Shaping a nanobody against ribosomal protein bS6

The target was the small ribosomal subunit protein bS6 from Eubacteriales, possibly one domain of it: MNQYEIALVVSAQLTDEDRAAVVEQVKNYIVKYEGTIVEVEEWGKRRLAYEIRKQNEGYYYFIKAQSNPTMPVELEKNLRIMMETVLRYLIVREGE

The starting nanobody, numbered sequentially along its chain like the target, was: EVQLVESGGGLVQAGGSLRLSCVASGITDGLGLAAWYRQPPGNERDWVATIFGERTSYADSVKGRFTVSRDNAKNTLYLQMNSLEPEDTATYYCWDVDAEIWGQGTLVTVSS

Predicted complex (target, then binder):
Amino acid sequence: MNQYEIALVVSAQLTDEDRAAVVEQVKNYIVKYEGTIVEVEEWGKRRLAYEIRKQNEGYYYFIKAQSNPTMPVELEKNLRIMMETVLRYLIVREGE
Amino acid sequence: EVQLVESGGGLVQAGGSLRLSCVASGITDGLGLAAWYRQPPGNERDWVATIFGERTSYADSVKGRFTVSRDNAKNTLYLQMNSLEPEDTATYYCWDVDAEIWGQGTLVTVSS
């Protein structure tokens, strides 16, 4: 089992409810691909370093998960089709 | 236009230290979510560390030896590398997540 960190930059144009739903959807994908959620950190709204989709703010989340190497590959496929709501993401492997 | 420029690489003996810099231009509010990666010769690019505000995270292979930091006034990230090992030999890159841009890299060679 590997340790992963998933950073998400979620659109600030969503309502609080829709934003929470996006984060839950990402967590559901992680679990769908046999990952276990270890921790979810909410860092709130921050100014973006670079304008994305005409937006200057985003909500930052960091998810720590444990899984086999298949999970991050499959998760990324799903995140790529969510780019209207998940503006940016970063998936990194911390270790085992 | 966003540009990232790494510097500070060089030849160092095992056990030594180096401090890398990544200077950003074209970023409107300084570096946001940023990361250091490295590419060992003949291998793929590996994640090293991430920084967001005061939040930092590290690959297990560098924990306790490397420290990432930032100077917002200079729009600069730093990577302090201590107790260097030959396995740390690589080209080091910074990456800005929001802008999705890489620097050109700086070479670190650690000799035994």

The site spanned a face of the target's sheet, including Trp43, Tyr60, Phe62 and Leu90, with charged residues such as Glu5, Glu41 and Arg88 around them and a loop from Leu48 to Ile52 alongside. All structures and binding effects described here were predicted by computer, and none was measured in a laboratory.

We begin with a variant carrying leucine in place of the binder's Phe52 and phenylalanine in place of Val97. It scored far below the starting design and could not be placed reliably on the target. Phe52, in CDR2, had nestled against the target's Trp43, Arg46, Tyr60 and Phe62, while Val97, in CDR3, had met Arg88 and Leu90. Losing a ring at one spot or adding bulk at the other could have been responsible.

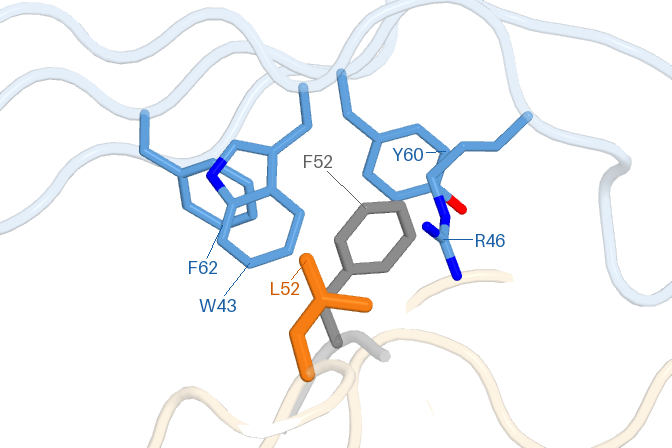
Leucine in place of binder Phe52 near target Trp43, Arg46, Tyr60 and Phe62, with the old side chain gray, the new one orange and target residues blue. Each close-up shows one of several predicted models, with close polar atoms joined by dashes; the text counts only contacts that most of the models share.

With arginine in place of the binder's Ser57, computed binding went down sharply, and no dependable complex emerged. This CDR2 serine had hydrogen-bonded to the target's Glu5. Arginine might seem a natural partner for glutamate, but it was probably too long for the space.

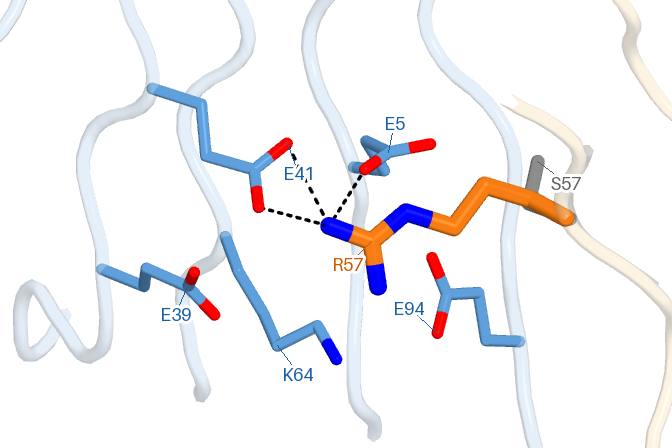
Arginine in place of binder Ser57, with target Glu5, Glu41 and Lys64.

Lysine in place of the binder's Arg55, together with tyrosine in place of Asp98, gave a large predicted loss. Arg55, in CDR2, had formed salt bridges with the target's Glu5 and Glu41 and lain against Trp43 and Phe62. Lysine kept the charge but lacked the flat, branched tip suited to such a role. Asp98, in CDR3, had hydrogen-bonded to the target's Tyr60 and the backbone of Ala49. The binding geometry became uncertain, and neither substitution could be singled out.

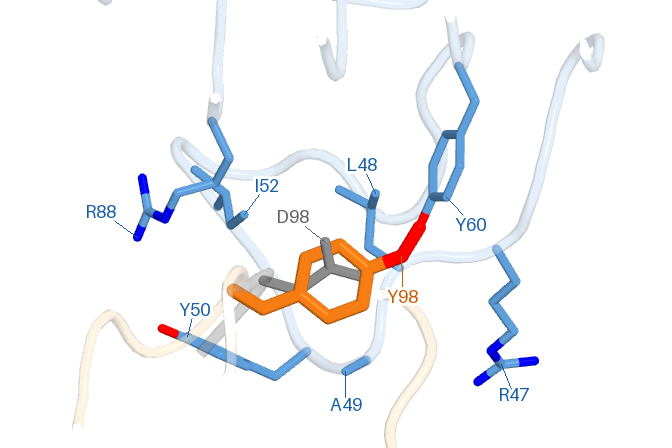
Tyrosine in place of binder Asp98, with target Ala49, Tyr50, Tyr60 and Arg88.

Arginine in place of the binder's Gly32 and methionine in place of Phe52 made a far poorer predicted binder, with no settled position on the target. Gly32, in CDR1, had only brushed the target's Ala49. Arginine may have crowded that spot, or flexible methionine may have been a poor substitute for a ring among aromatic neighbours.

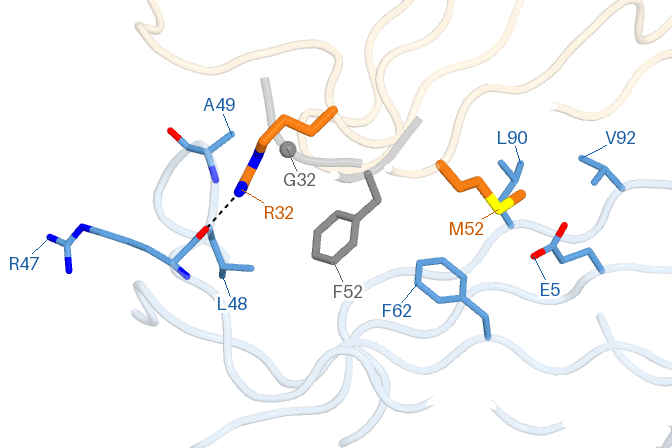
Methionine in place of binder Phe52 and arginine in place of Gly32, with target Arg47, Ala49 and Phe62.

Predicted affinity was much lower with isoleucine in place of the binder's Leu33 and tryptophan in place of Phe52. Leu33, in CDR1, had shared the target's Tyr60 and Phe62 with Phe52. Both substitutions preserved chemical character while altering shape, which hinted at a closely fitted patch, although the modelled complex was too uncertain to confirm that.

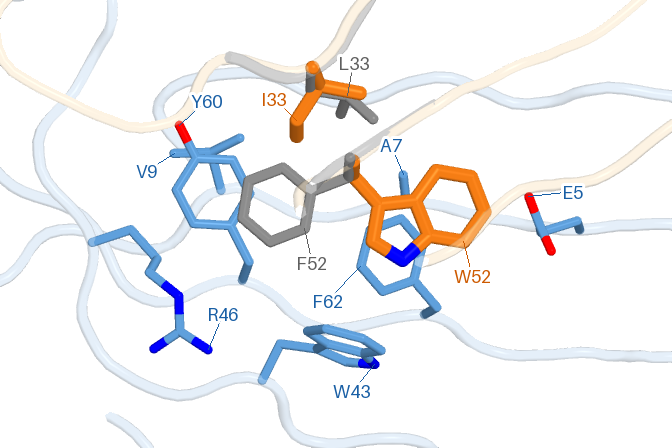
Tryptophan in place of binder Phe52 and isoleucine in place of Leu33, laid onto the earlier design's pose near target Trp43, Tyr60 and Phe62.

A variant with valine in place of the binder's Ala35 and tyrosine in place of Asp98 scored far below the starting design. Valine, in CDR1, made fuller contact with the target's Leu90. Tyrosine kept hydrogen bonds to the target's Tyr60 and Arg88 and reached Tyr50 and Ile52, but lost the bond to the Ala49 backbone. The binder's Asp60 also stopped resting against the target's Glu94. The added contact apparently did not make up for these losses.

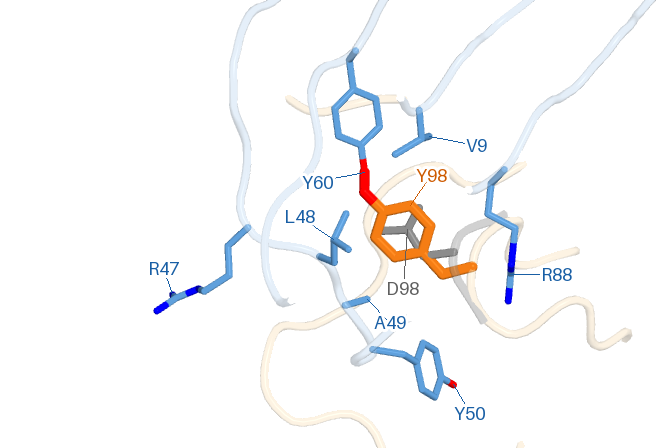
Tyrosine in place of binder Asp98, with target Leu48, Ala49, Tyr50 and Tyr60.

Isoleucine in place of the binder's Thr28, with leucine in place of Ala34, brought a predicted gain. Both lay in CDR1. Ile28 kept the backbone-to-backbone hydrogen bond with the target's Ala49, and traded threonine's additional bond there for contact with the Tyr50 ring, a suitable partner for a hydrophobic side chain. Position 34 had no persistent target contact before or after, though it could have influenced the nanobody's own structure, so the credit stayed shared. The binder's Val97 eased away from Arg88, and Asp98 from Leu48 and Ala49. This variant became the current lead, and both substitutions were carried forward.

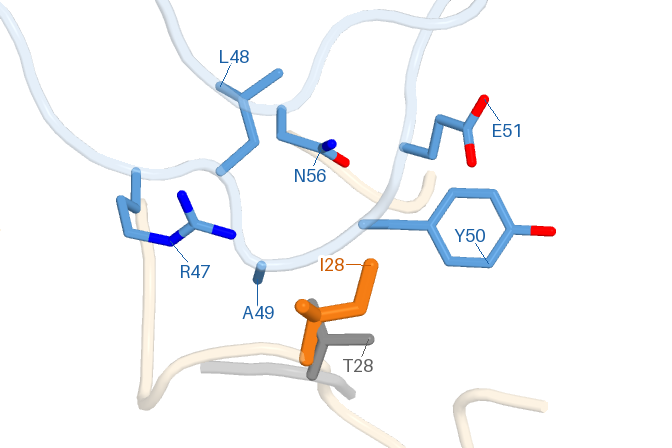
Isoleucine in place of binder Thr28, with target Leu48, Ala49 and Tyr50.

Glycine in place of the binder's Ala59 and isoleucine in place of Glu100 scored far below the current lead, leaving the docking in doubt. Ala59, in CDR2, had merely grazed the target's Glu94, whereas Glu100, in CDR3, had formed a salt bridge with Arg88. Removing that charge was a plausible cause, though glycine might also have loosened the backbone.

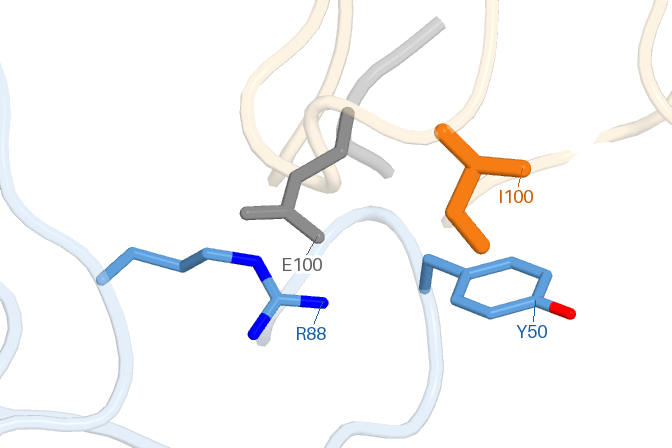
Isoleucine in place of binder Glu100, laid onto the earlier design's pose near target Tyr50 and Arg88.

For valine in place of the binder's Phe52 and glycine in place of Arg55, the predicted loss was large, and no trustworthy arrangement was found. The pair removed both the ring and the salt bridges to the target's Glu5 and Glu41, probably leaving Trp43 and Phe62 poorly covered.

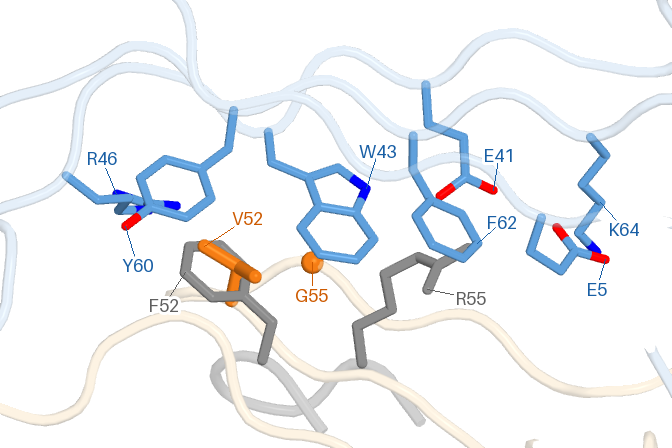
Valine in place of binder Phe52 and glycine in place of Arg55, with target Glu5, Glu41, Trp43 and Phe62.

Alanine in place of the binder's Phe52, on its own, sent computed binding steeply down. Alanine still touched the target's Trp43 but no longer reached Arg46, Tyr60 or Phe62. This isolated the importance of position 52 and, alongside the paired substitutions, suggested that phenylalanine's size and flat shape suited the patch.

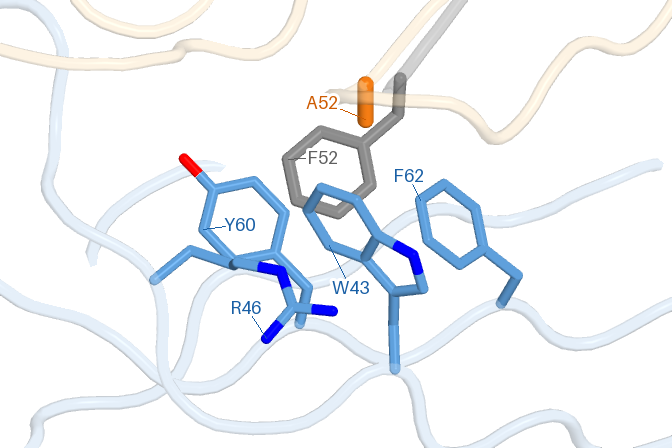
Alanine in place of binder Phe52, with target Trp43, Arg46, Tyr60 and Phe62.

Proline in place of the binder's Ala99 made a much poorer predicted binder, whose placement was unreliable. The alanine had rested against the target's Tyr50. Proline restricts the backbone and lacks an amide hydrogen, so it may have distorted CDR3, whose adjoining residues bonded to the target.

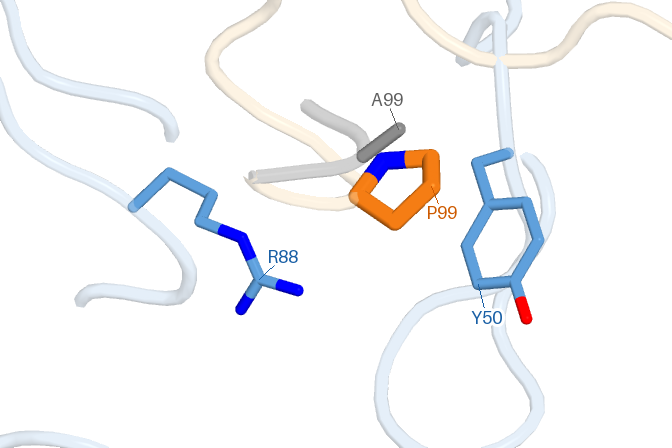
Proline in place of binder Ala99, laid onto the earlier design's pose near target Tyr50 and Arg88.

With glutamine in place of the binder's Ile27 and tyrosine in place of Ser57, predicted affinity was far lower, and the complex was poorly defined. Ile27, in CDR1, had made only light contact with the target's Ala49. Tyrosine, like arginine earlier, put a large side chain where serine had bonded to Glu5, again suggesting limited room, although glutamine could have contributed.

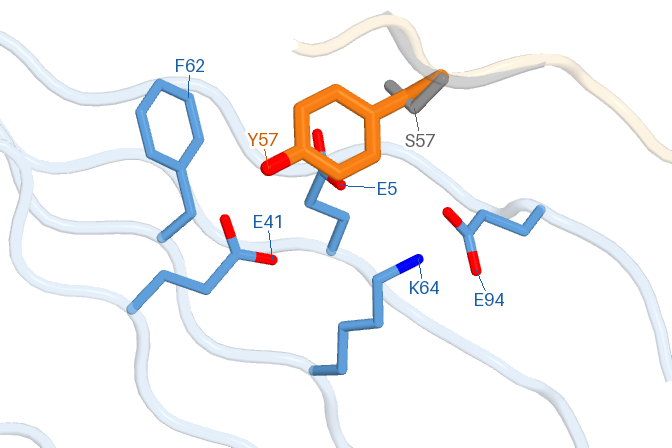
Tyrosine in place of binder Ser57, laid onto the earlier design's pose near target Glu5, Glu41 and Lys64.

Arginine in place of the binder's Thr50 scored well below the current lead and yielded no convincing complex. This CDR2 threonine had scarcely reached the target's Leu90, so lost contact explained little. More likely, a long, charged side chain could not be accommodated beside that hydrophobic surface.

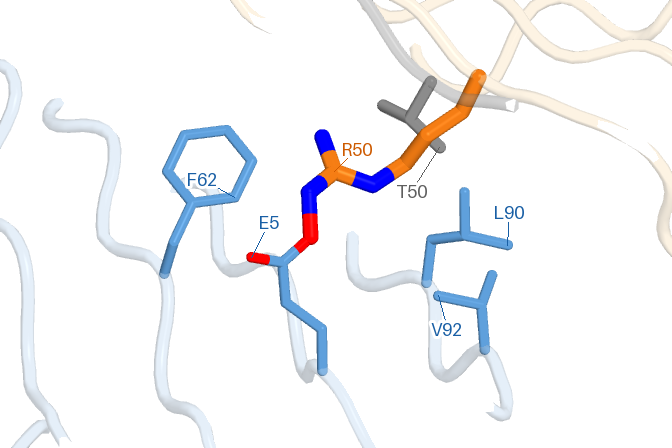
Arginine in place of binder Thr50, with target Glu5, Phe62, Leu90 and Val92.

Computed binding went up with glutamate in place of the binder's Asp98. In the current lead, aspartate had hydrogen-bonded to the target's Tyr60 and, through its backbone, to Arg88. Glutamate kept both bonds, lay against Tyr60 and recovered the bond to the Ala49 backbone. One extra methylene apparently let the same acidic group reach both Tyr60 and the loop. This variant became the current lead.

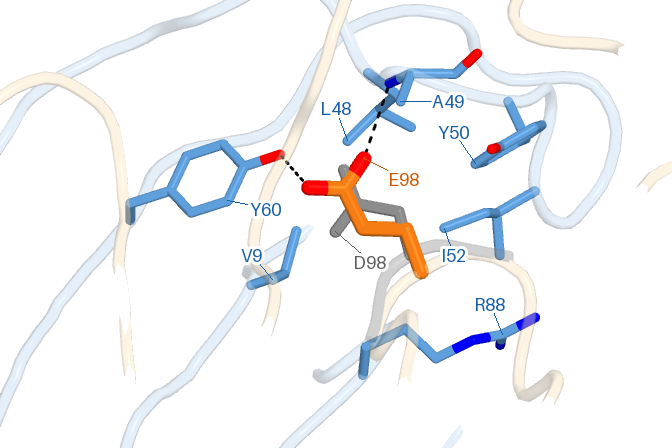
Glutamate in place of binder Asp98, with target Ala49, Tyr60 and Arg88.

Threonine in place of the binder's Ile27 and arginine in place of Gly30 left predicted affinity about the same. Threonine weakened the contact that Ile27 made with the target's Tyr50 in the current lead. Arg30 gained contact with the target's Arg47 and Ala49, but brought two positive charges close together. The binder's Ile28 lost its backbone bond to Ala49, and Asp29 no longer lay against Arg47. These effects may have cancelled out, and neither substitution was kept.

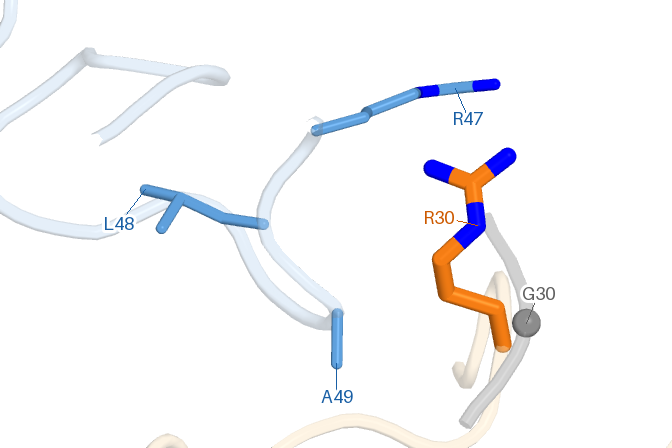
Arginine in place of binder Gly30, with target Arg47, Leu48 and Ala49.

Isoleucine in place of the binder's Asp29 and tyrosine in place of Glu98 produced a large predicted loss, with no clear binding mode. Asp29, in CDR1, had formed a salt bridge with the target's Arg47, which isoleucine could not do. Tyrosine at position 98 again accompanied a loss, though it was never tried alone.

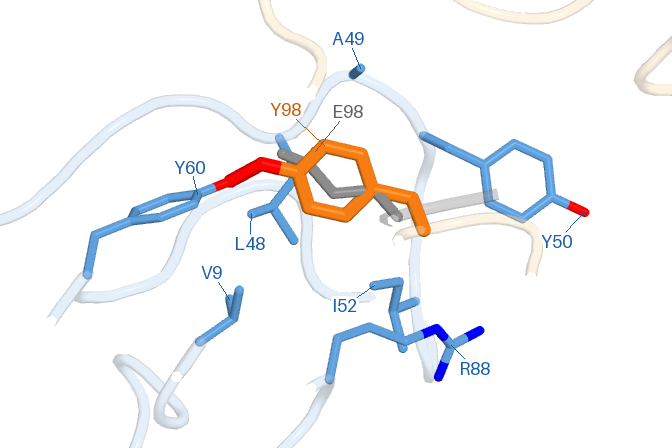
Tyrosine in place of binder Glu98, with target Ala49, Tyr50, Tyr60 and Arg88.

The best design overall carried Ile28, Leu34 and Glu98. It scored far above the starting nanobody, and its interface was predicted with confidence: EVQLVESGGGLVQAGGSLRLSCVASGIIDGLGLLAWYRQPPGNERDWVATIFGERTSYADSVKGRFTVSRDNAKNTLYLQMNSLEPEDTATYYCWDVEAEIWGQGTLVTVSS

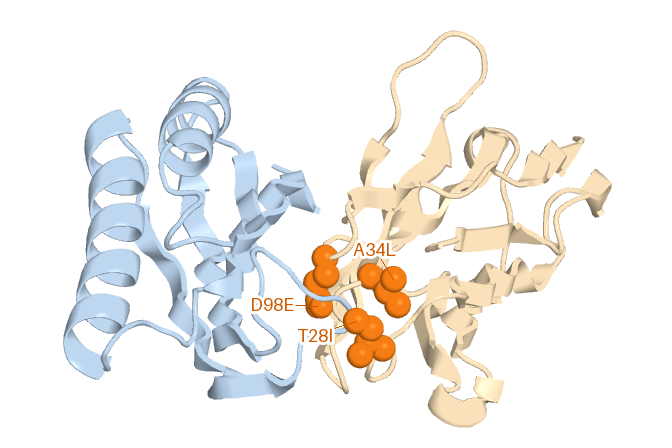
The final complex, with the target pale blue, the binder pale orange and side chains that differ from the start as orange spheres.

So what did this target want? On the sheet, the predictions favored phenylalanine at binder position 52 against the target's Trp43, Arg46, Tyr60 and Phe62, with Leu33 beside it and a small hydrogen-bonding serine at 57 facing Glu5. Along the target's loop, they favored glutamate at 98 to link Ala49 and Tyr60, and hydrophobic Ile28 against Tyr50, introduced together with Leu34. The best design also kept complementary charges: the binder's Arg55 with the target's Glu5 and Glu41, Asp29 with Arg47, and Glu100 with Arg88. Its framework Trp47 and Asp60, never varied, held the target's stretch from Val92 to Gly95.

The predictions argued against shrinking Phe52, placing arginine at binder positions 50 or 57, and putting proline at 99. Less conclusively, since other substitutions came with them, they disfavored tyrosine at 57 or 98 and removing the salt-bridging side chains.